Designing an antibody against crooked neck protein

The surface this antibody covers lies on crooked neck protein from Pentapetalae. It is mostly helical, with a few loop residues, and it mixes hydrophobic and charged side chains. Every structure and binding outcome here comes from computation rather than experiment.

Target sequence: MGSSCYSLPRVDQLWYKYIHMEEMLGNVAGARYIFWRWMTWMPDQHGWLSYIKFELRYNEIDKARAIFKRFVQCHPKVSAWIRFAKFEMENGEIERGRNCYERAVEKLADDEDAKRLLVVFPEFEDKFKDGQAKEV

Starting antibody Fv: VH: QVQLKESGPGLVAPSQSLSITCTVSGFYIRYLGVHWVRQPPGKGLEWLGVISRKGETTYNSALMSRVSISKDNSKSQVFLKMKSLQTDDTAMYYCARGFYIKKRSANEIDYWGQGTSVTVSS VL: QAVVTQESALTTSPGETVTLTCRSSTGAVTTSNYANWVQEKPDHLFTGLIGGTSNRVPGVPARFSGSLIGDKAALTITGAQTEDEAIYFCALNYNGRVVFGGGTKLTVL

Backbone model:
Amino acid sequence: MGSSCYSLPRVDQLWYKYIHMEEMLGNVAGARYIFWRWMTWMPDQHGWLSYIKFELRYNEIDKARAIFKRFVQCHPKVSAWIRFAKFEMENGEIERGRNCYERAVEKLADDEDAKRLLVVFPEFEDKFKDGQAKEV
Amino acid sequence: QVQLKESGPGLVAPSQSLSITCTVSGFYIRYLGVHWVRQPPGKGLEWLGVISRKGETTYNSALMSRVSISKDNSKSQVFLKMKSLQTDDTAMYYCARGFYIKKRSANEIDYWGQGTSVTVSS
Amino acid sequence: QAVVTQESALTTSPGETVTLTCRSSTGAVTTSNYANWVQEKPDHLFTGLIGGTSNRVPGVPARFSGSLIGDKAALTITGAQTEDEAIYFCALNYNGRVVFGGGTKLTVL
Repeated sequence: MGSSCYSLPRVDQLWYKYIHMEEMLGNVAGARYIFWRWMTWMPDQHGWLSYIKFELRYNEIDKARAIFKRFVQCHPKVSAWIRFAKFEMENGEIERGRNCYERAVEKLADDEDAKRLLVVFPEFEDKFKDGQAKEV
Repeated sequence: QVQLKESGPGLVAPSQSLSITCTVSGFYIRYLGVHWVRQPPGKGLEWLGVISRKGETTYNSALMSRVSISKDNSKSQVFLKMKSLQTDDTAMYYCARGFYIKKRSANEIDYWGQGTSVTVSS
Repeated sequence: QAVVTQESALTTSPGETVTLTCRSSTGAVTTSNYANWVQEKPDHLFTGLIGGTSNRVPGVPARFSGSLIGDKAALTITGAQTEDEAIYFCALNYNGRVVFGGGTKLTVL
């Protein structure tokens, strides 16, 4: 159990259904609390991404960033760091996005997928440099 | 298309300094390192140094008192400076792209410039 | 200062397999030396082939492979072609400093 991040799929579906019900009832604070409790059970990456998407629906950029920081620790994959960088770049935080490259390279240098960073980050630079001029 | 192009003075007098500019396109030196290498006439390759994506430099130990590498990320330019040139510094000078990760500063040297000729003579 | 030694010349024929070697004066070549192989063709045309001992640069033909054989780094050309006639340099990394070998002239007859 400890610090490992693993999925219990049937439990994850129950958490998601509970959150969905609270949102249908207009109880955003309740839904947020349930997401917070769910993450302490170390769900798979889809659970984390659902939590991020929830906070983004309510324009909670700082909360979404805090969740991304936990997400990349629990799921230390090149794809997770790329998603985090894209989030930062889309929100005009170009230097934070560039920093994701540095942290990913340091932690995942020997990963077979590390060379994807060399493809994706130039694309981010081309799309998102200057921040406000290229919002999507 | 990844391209690197060196631009230098061509002819330099002995004891003077050399400045060469490497202008790159098709990649960002913010994410990749750049090496400098020279080839004296009829001889093999001599590595001069590298500048990392973060601006950290490492030099050939035999030349490090005379060589300086710097860059400007926004202009996509990398600069080689050498001082106290002598006739045996006559060579083709190249910049080349390197994939730099903290533990692997010269892991891959893939794209090379066409080179620029530097002759040191009076 | 480390010295990197390569065969001065090798001759092969089209379709043959040829192996070029790269020796370090400091001892056995390991993956920590991140061996690189670079091809020089006429008019100072340099092309990276292999980095990090065995990682083929994108676009390089599959007939080129890198490995460690005994105490040396090796570049193997499986099924050599006439256009492979060139000078091949290896480079070894010593704690961030790169040393090139003298180059191997490969002739394909």

Antibody residues carry H: for the heavy chain or L: for the light chain, and target residues have no prefix. Numbering is sequential along each chain and follows no antibody scheme. Each round modifies the working design, the best so far, and is compared with it.

Problem 1. Is the H:Y100G variant predicted to bind the target more strongly?

Solution. Yes, it is predicted to bind far more strongly. The starting antibody cannot be placed reliably on the target, whereas this variant can. H:G100, in CDR-H3, only grazes L118, so the gain probably comes from removing an obstructive ring or letting the loop bend differently. This becomes the working design.

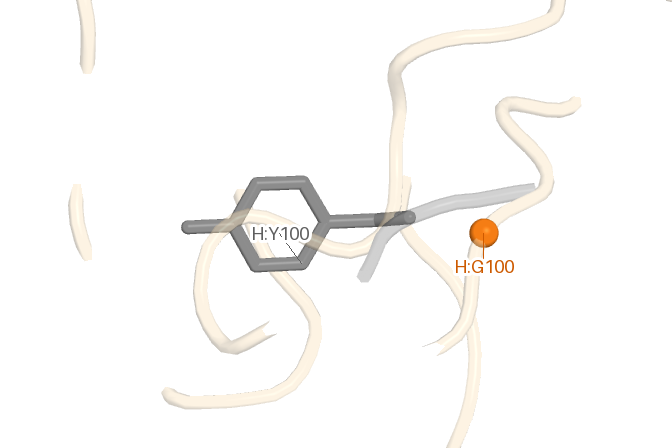
H:Y100G is shown with the old binder laid onto the new pose and no target residue near enough to draw; close-ups use gray for old side chains, orange for new and blue for the target. Only one of the repeated predictions is pictured each time, with dashes for its possible hydrogen bonds; some don't hold up in repeat predictions, and the text doesn't count them.

Problem 2. Does H:L32V/H:G33A/H:I101L/H:K102L compromise recognition of the target?

Solution. Yes, predicted recognition is severely compromised. H:L32 rests against L118, and H:I101 against A114, L117 and L118, but neither replacement keeps a lasting contact. H:L102 reaches L118 while giving up the lysine's salt bridge to D110. Any of these losses could matter.

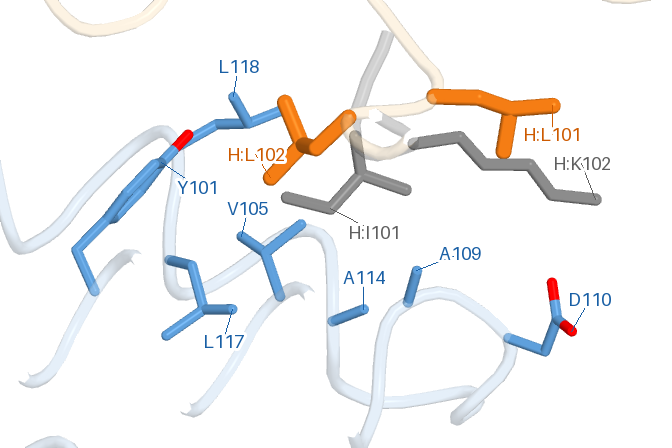
H:I101L/H:K102L is shown with target residues including D110, A114, L117 and L118.

Problem 3. What is H:F99Y likely to do to binding?

Solution. Likely nothing, as the prediction is about the same. Both rings lie against L118, and the added hydroxyl seems to offer little beside this hydrophobic side chain. The working design keeps H:F99.

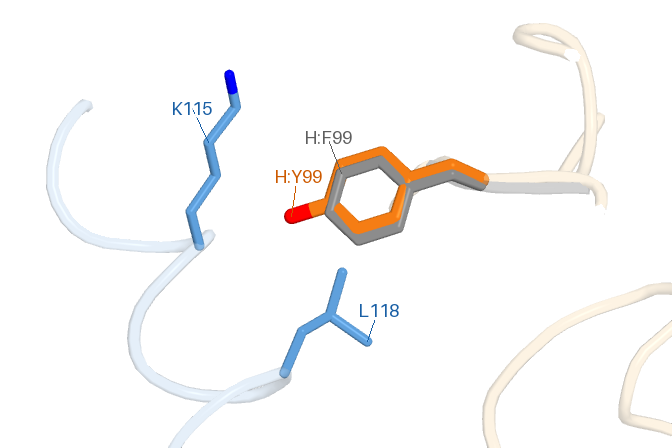
H:F99Y is shown with target K115 and L118.

Problem 4. Is binding preserved, improved, or reduced following H:R30M/H:L32Y/H:R53V/H:K102G?

Solution. Predicted binding is greatly reduced, and the variant has no dependable placement. In the working design, H:R30 pairs with E125, H:R53 with E102 and H:K102 with D110. Neutral replacements cannot form these salt bridges, a plausible cause, though H:Y32 may also crowd L118.

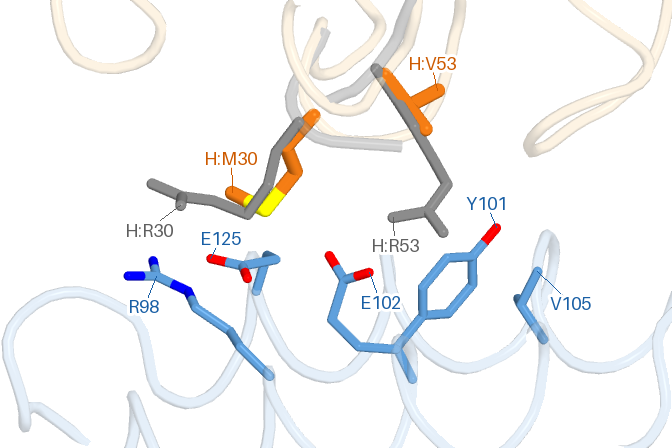
H:R30M/H:R53V is overlaid on the earlier pose near target R98, Y101, E102 and E125.

Problem 5. Is H:Y28E/H:R30Y/H:R53K/H:F99W an upgrade?

Solution. No, it is a large predicted downgrade, with no clear binding position. H:Y28 lies along P122, E125 and D126 and hydrogen bonds to D126. Glutamate would bring negative charge to this acidic patch just as the H:R30 salt bridge disappears. Repulsion is plausible, but no change is isolated.

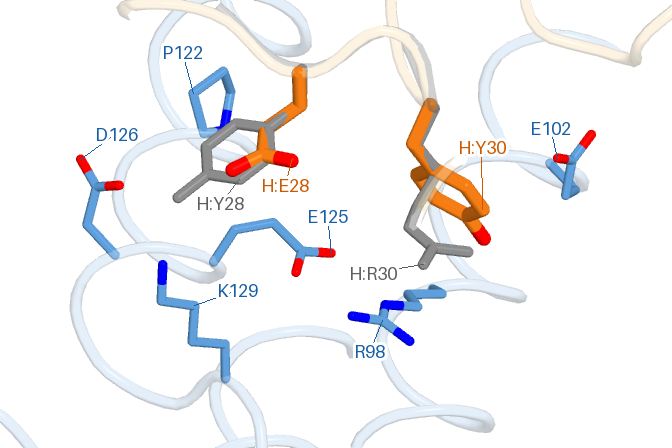
H:Y28E/H:R30Y is overlaid on the earlier pose near target R98, P122, E125 and D126.

Problem 6. Does binding survive H:F99H/H:G100N/H:I101M/H:K103S intact?

Solution. No, modelled binding weakens sharply and the placement becomes uncertain. A more polar ring replaces H:F99 beside L118, flexible methionine replaces the branched H:I101, and H:G100 gains a side chain. Together these may spoil the fit of CDR-H3. H:K103 has only a glancing contact with V105 to lose.

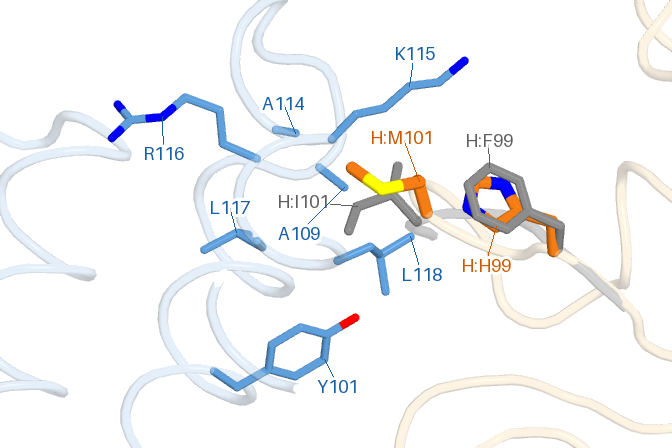
H:F99H/H:I101M is overlaid on the earlier pose near target A114, K115, L117 and L118.

Problem 7. Is the H:L32S variant predicted to bind the target more strongly?

Solution. No, it is predicted to bind far more weakly. Leucine at this CDR-H1 position meets L118, while the small, polar serine makes no consistent contact. Because the change comes alone, it shows that this position matters, probably through hydrophobic packing.

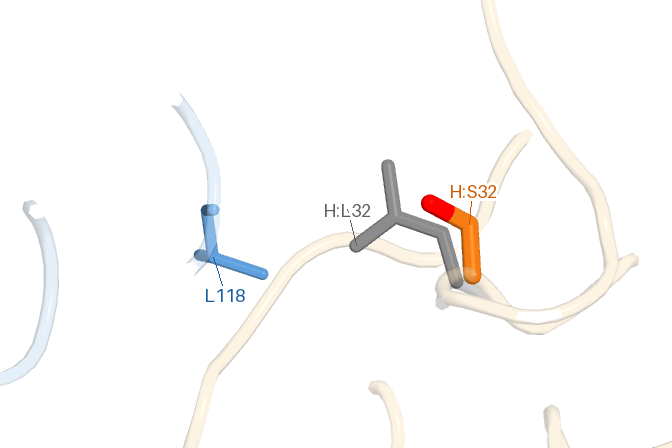
H:L32S is shown with target L118.

Problem 8. Does H:G33A/H:G100Y/H:K102P/H:S105G compromise recognition of the target?

Solution. Yes, computed recognition suffers badly, and no reliable complex emerges. Restoring H:Y100 undoes round 1, which may be enough. Proline also removes the charge that pairs with D110 and restricts the backbone. H:G33 and H:S105 have no regular target contacts to lose.

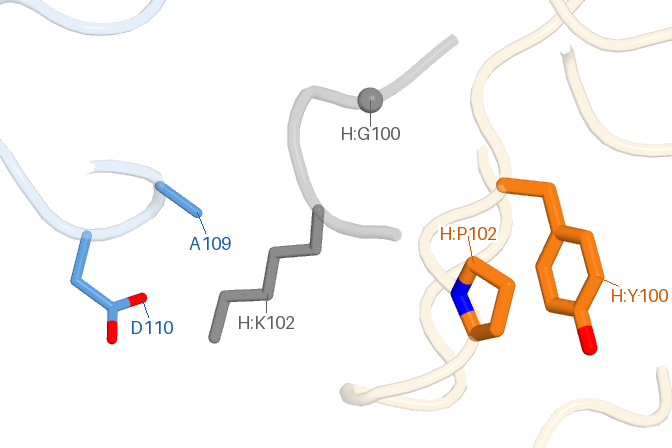
H:G100Y/H:K102P is overlaid on the earlier pose near target A109 and D110.

Problem 9. What is H:Y28R/H:R53K/H:I101K/H:K103R likely to do to binding?

Solution. It is expected to diminish binding greatly, and the antibody's position is unresolved. Replacing H:I101 with lysine would put a charge against nonpolar A114, L117 and L118, which is usually costly. The H:Y28 ring also goes, and H:K53 may not reproduce arginine's fit against Y101 and E102.

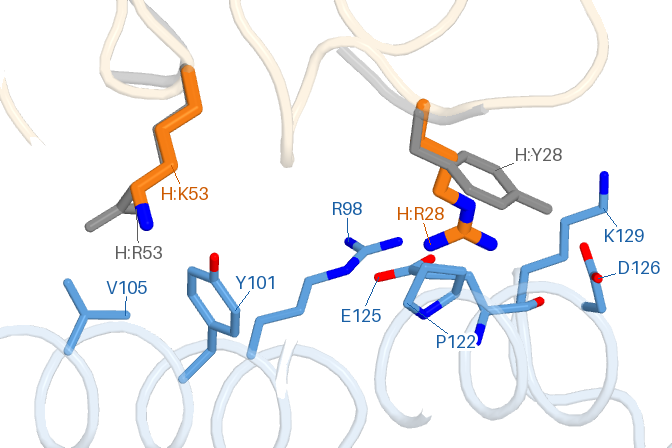
H:Y28R/H:R53K is overlaid on the earlier pose near target Y101, P122, E125 and D126.

Problem 10. Is binding preserved, improved, or reduced following H:R30M/H:Y31G/H:L32F/H:R53L?

Solution. It is much reduced in the prediction, with no trustworthy placement. H:Y31 nestles against Y101, F121 and E125 and hydrogen bonds to E125, work that glycine has no side chain to do. Losing the arginine salt bridges to E125 and E102 probably adds to the cost.

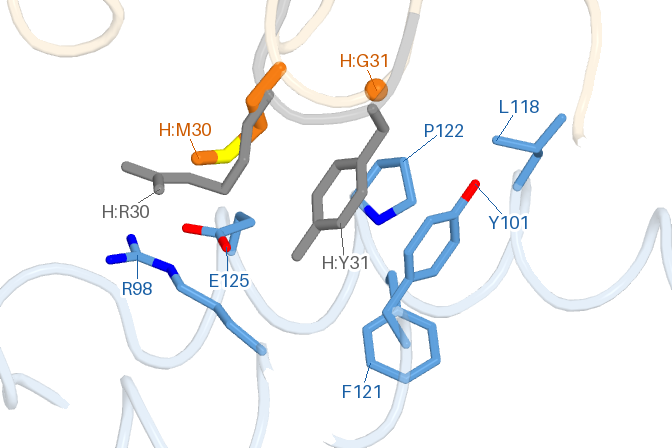
H:R30M/H:Y31G is overlaid on the earlier pose near target R98, Y101, F121 and E125.

Problem 11. Is H:Y31W/H:F99W/H:I101S/L:N55E an upgrade?

Solution. No, it is computed to be a steep downgrade, too uncertain in position to show new contacts. H:W31 lacks tyrosine's hydroxyl for bonding to E125, and H:S101 is probably too small and polar to cover A114, L117 and L118. L:N55 only brushes K115, and the effect of replacing it cannot be separated from the rest.

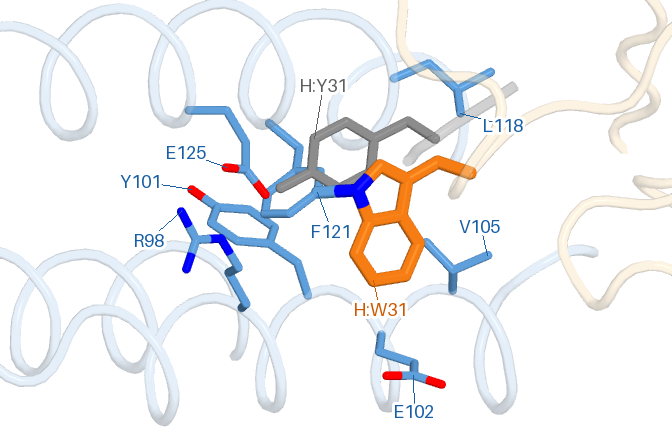
H:Y31W is shown with target residues including Y101, F121 and E125.

Problem 12. Does binding survive H:R30H/H:L32I/H:G100L/H:I101F intact?

Solution. No, predicted binding weakens greatly, leaving no settled arrangement. The replacements around L118 are all hydrophobic, which suggests that shape matters too. Leucine may obstruct the loop where H:G100 fits, and histidine is a poor substitute for the H:R30 salt bridge to E125.

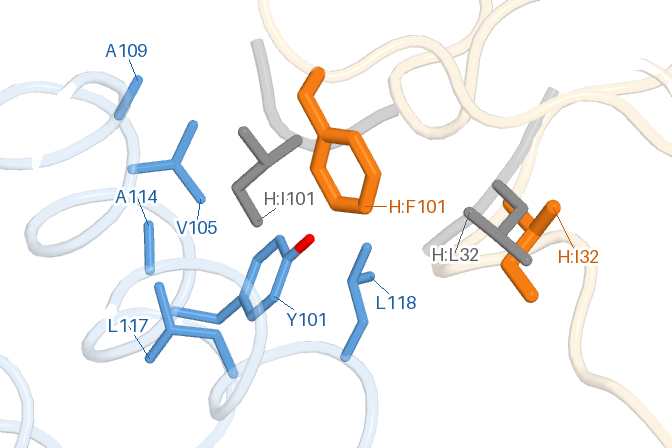
H:L32I/H:I101F is overlaid on the earlier pose near target V105, A114, L117 and L118.

Problem 13. Is the H:R30K/H:E56K/H:G100Y/H:N107T variant predicted to bind the target more strongly?

Solution. No, it is predicted to bind far more weakly and cannot be positioned with confidence. H:K30 keeps the positive charge that suits E125, and neither H:E56 nor H:N107 has a lasting target contact. Given round 1, the return of H:Y100 is the likeliest cause.

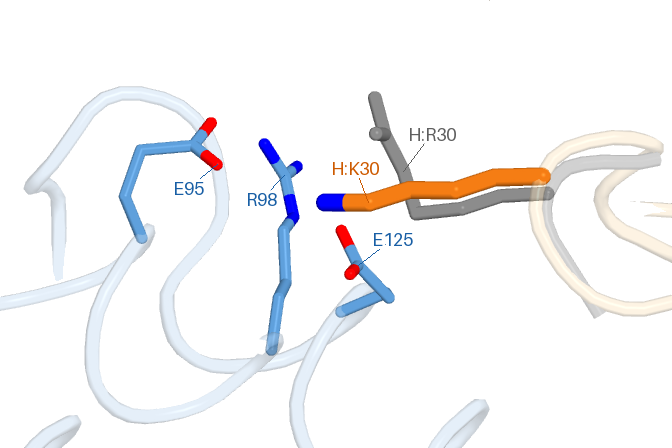
H:R30K is overlaid on the earlier pose near target E95, R98 and E125.

Problem 14. Does H:Y31M/H:L32Y/H:K54Q/H:K102H compromise recognition of the target?

Solution. Yes, modelled recognition is heavily compromised, with no convincing placement. Methionine lacks the ring and hydroxyl of H:Y31, tyrosine may be too bulky where H:L32 meets L118, and mostly neutral histidine is unlikely to keep the D110 salt bridge. H:K54 only skims E102, so it may matter less.

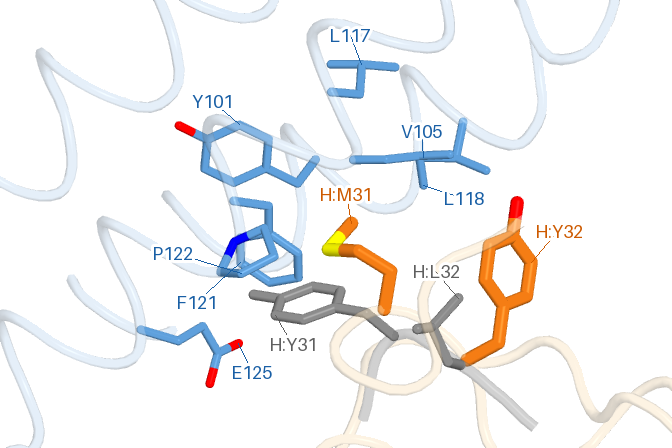
H:Y31M/H:L32Y is shown with target residues including Y101, L118, F121 and E125.

Problem 15. What is H:I29L/H:G98I/H:F99W/H:R104D likely to do to binding?

Solution. It is expected to enhance binding. H:W99 lies against L118 as phenylalanine does, and the other changed positions make no consistent target contact before or after. Elsewhere, H:I101 now reaches A109 and H:E108 forms a salt bridge with K115, while H:R30 loses its bridge to E125. The changes may reshape CDR-H3, but none can be credited alone. All are carried forward.

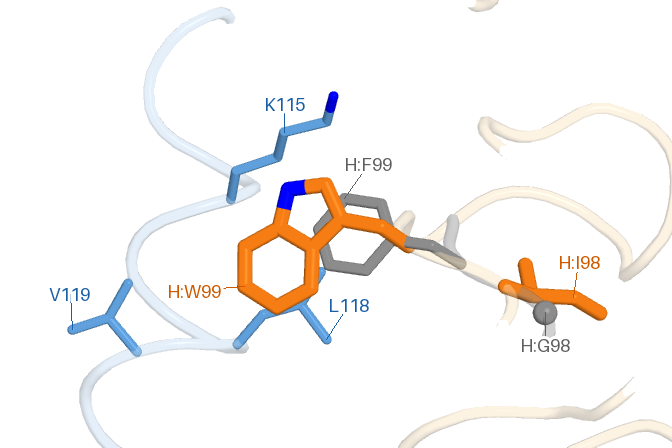
H:G98I/H:F99W is shown with target K115, L118 and V119.

The best design overall combines H:Y100G with H:I29L/H:G98I/H:F99W/H:R104D. Its predicted binding is far better than that of the start, although confidence in the modelled interface is only moderate.

Final antibody Fv: VH: QVQLKESGPGLVAPSQSLSITCTVSGFYLRYLGVHWVRQPPGKGLEWLGVISRKGETTYNSALMSRVSISKDNSKSQVFLKMKSLQTDDTAMYYCARIWGIKKDSANEIDYWGQGTSVTVSS VL: QAVVTQESALTTSPGETVTLTCRSSTGAVTTSNYANWVQEKPDHLFTGLIGGTSNRVPGVPARFSGSLIGDKAALTITGAQTEDEAIYFCALNYNGRVVFGGGTKLTVL

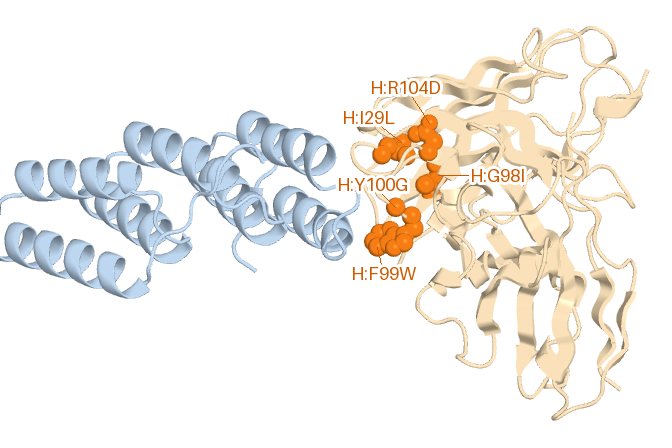
The whole final complex is shown with the target pale blue, the binder pale orange and side chains that differ from the start as orange spheres.

The predictions favor a heavy chain that covers the hydrophobic patch around L118. That means leucine at H:32, an aromatic ring at H:99, where phenylalanine, tyrosine and tryptophan can each be accommodated, and isoleucine at H:101 against V105, A109, A114, L117 and L118. Glycine at H:100 seems to permit this fit. The preferences for H:G100 and H:L32 are the best supported, since single changes test them.

Around that patch, the models favor tyrosines at H:28 and H:31, which combine packing with hydrogen bonds to D126 and E125 respectively. They also favor complementary charges: H:R53 with E102, H:K102 with D110 and H:E108 with K115. The H:R30 bridge to E125 appears dispensable. The predictions argue against tyrosine at H:100 and serine at H:32 and, less certainly because the changes come in groups, against other bulk at H:100, polar side chains at H:101, replacing either CDR-H1 tyrosine, or removing the positive charges facing E102 and D110.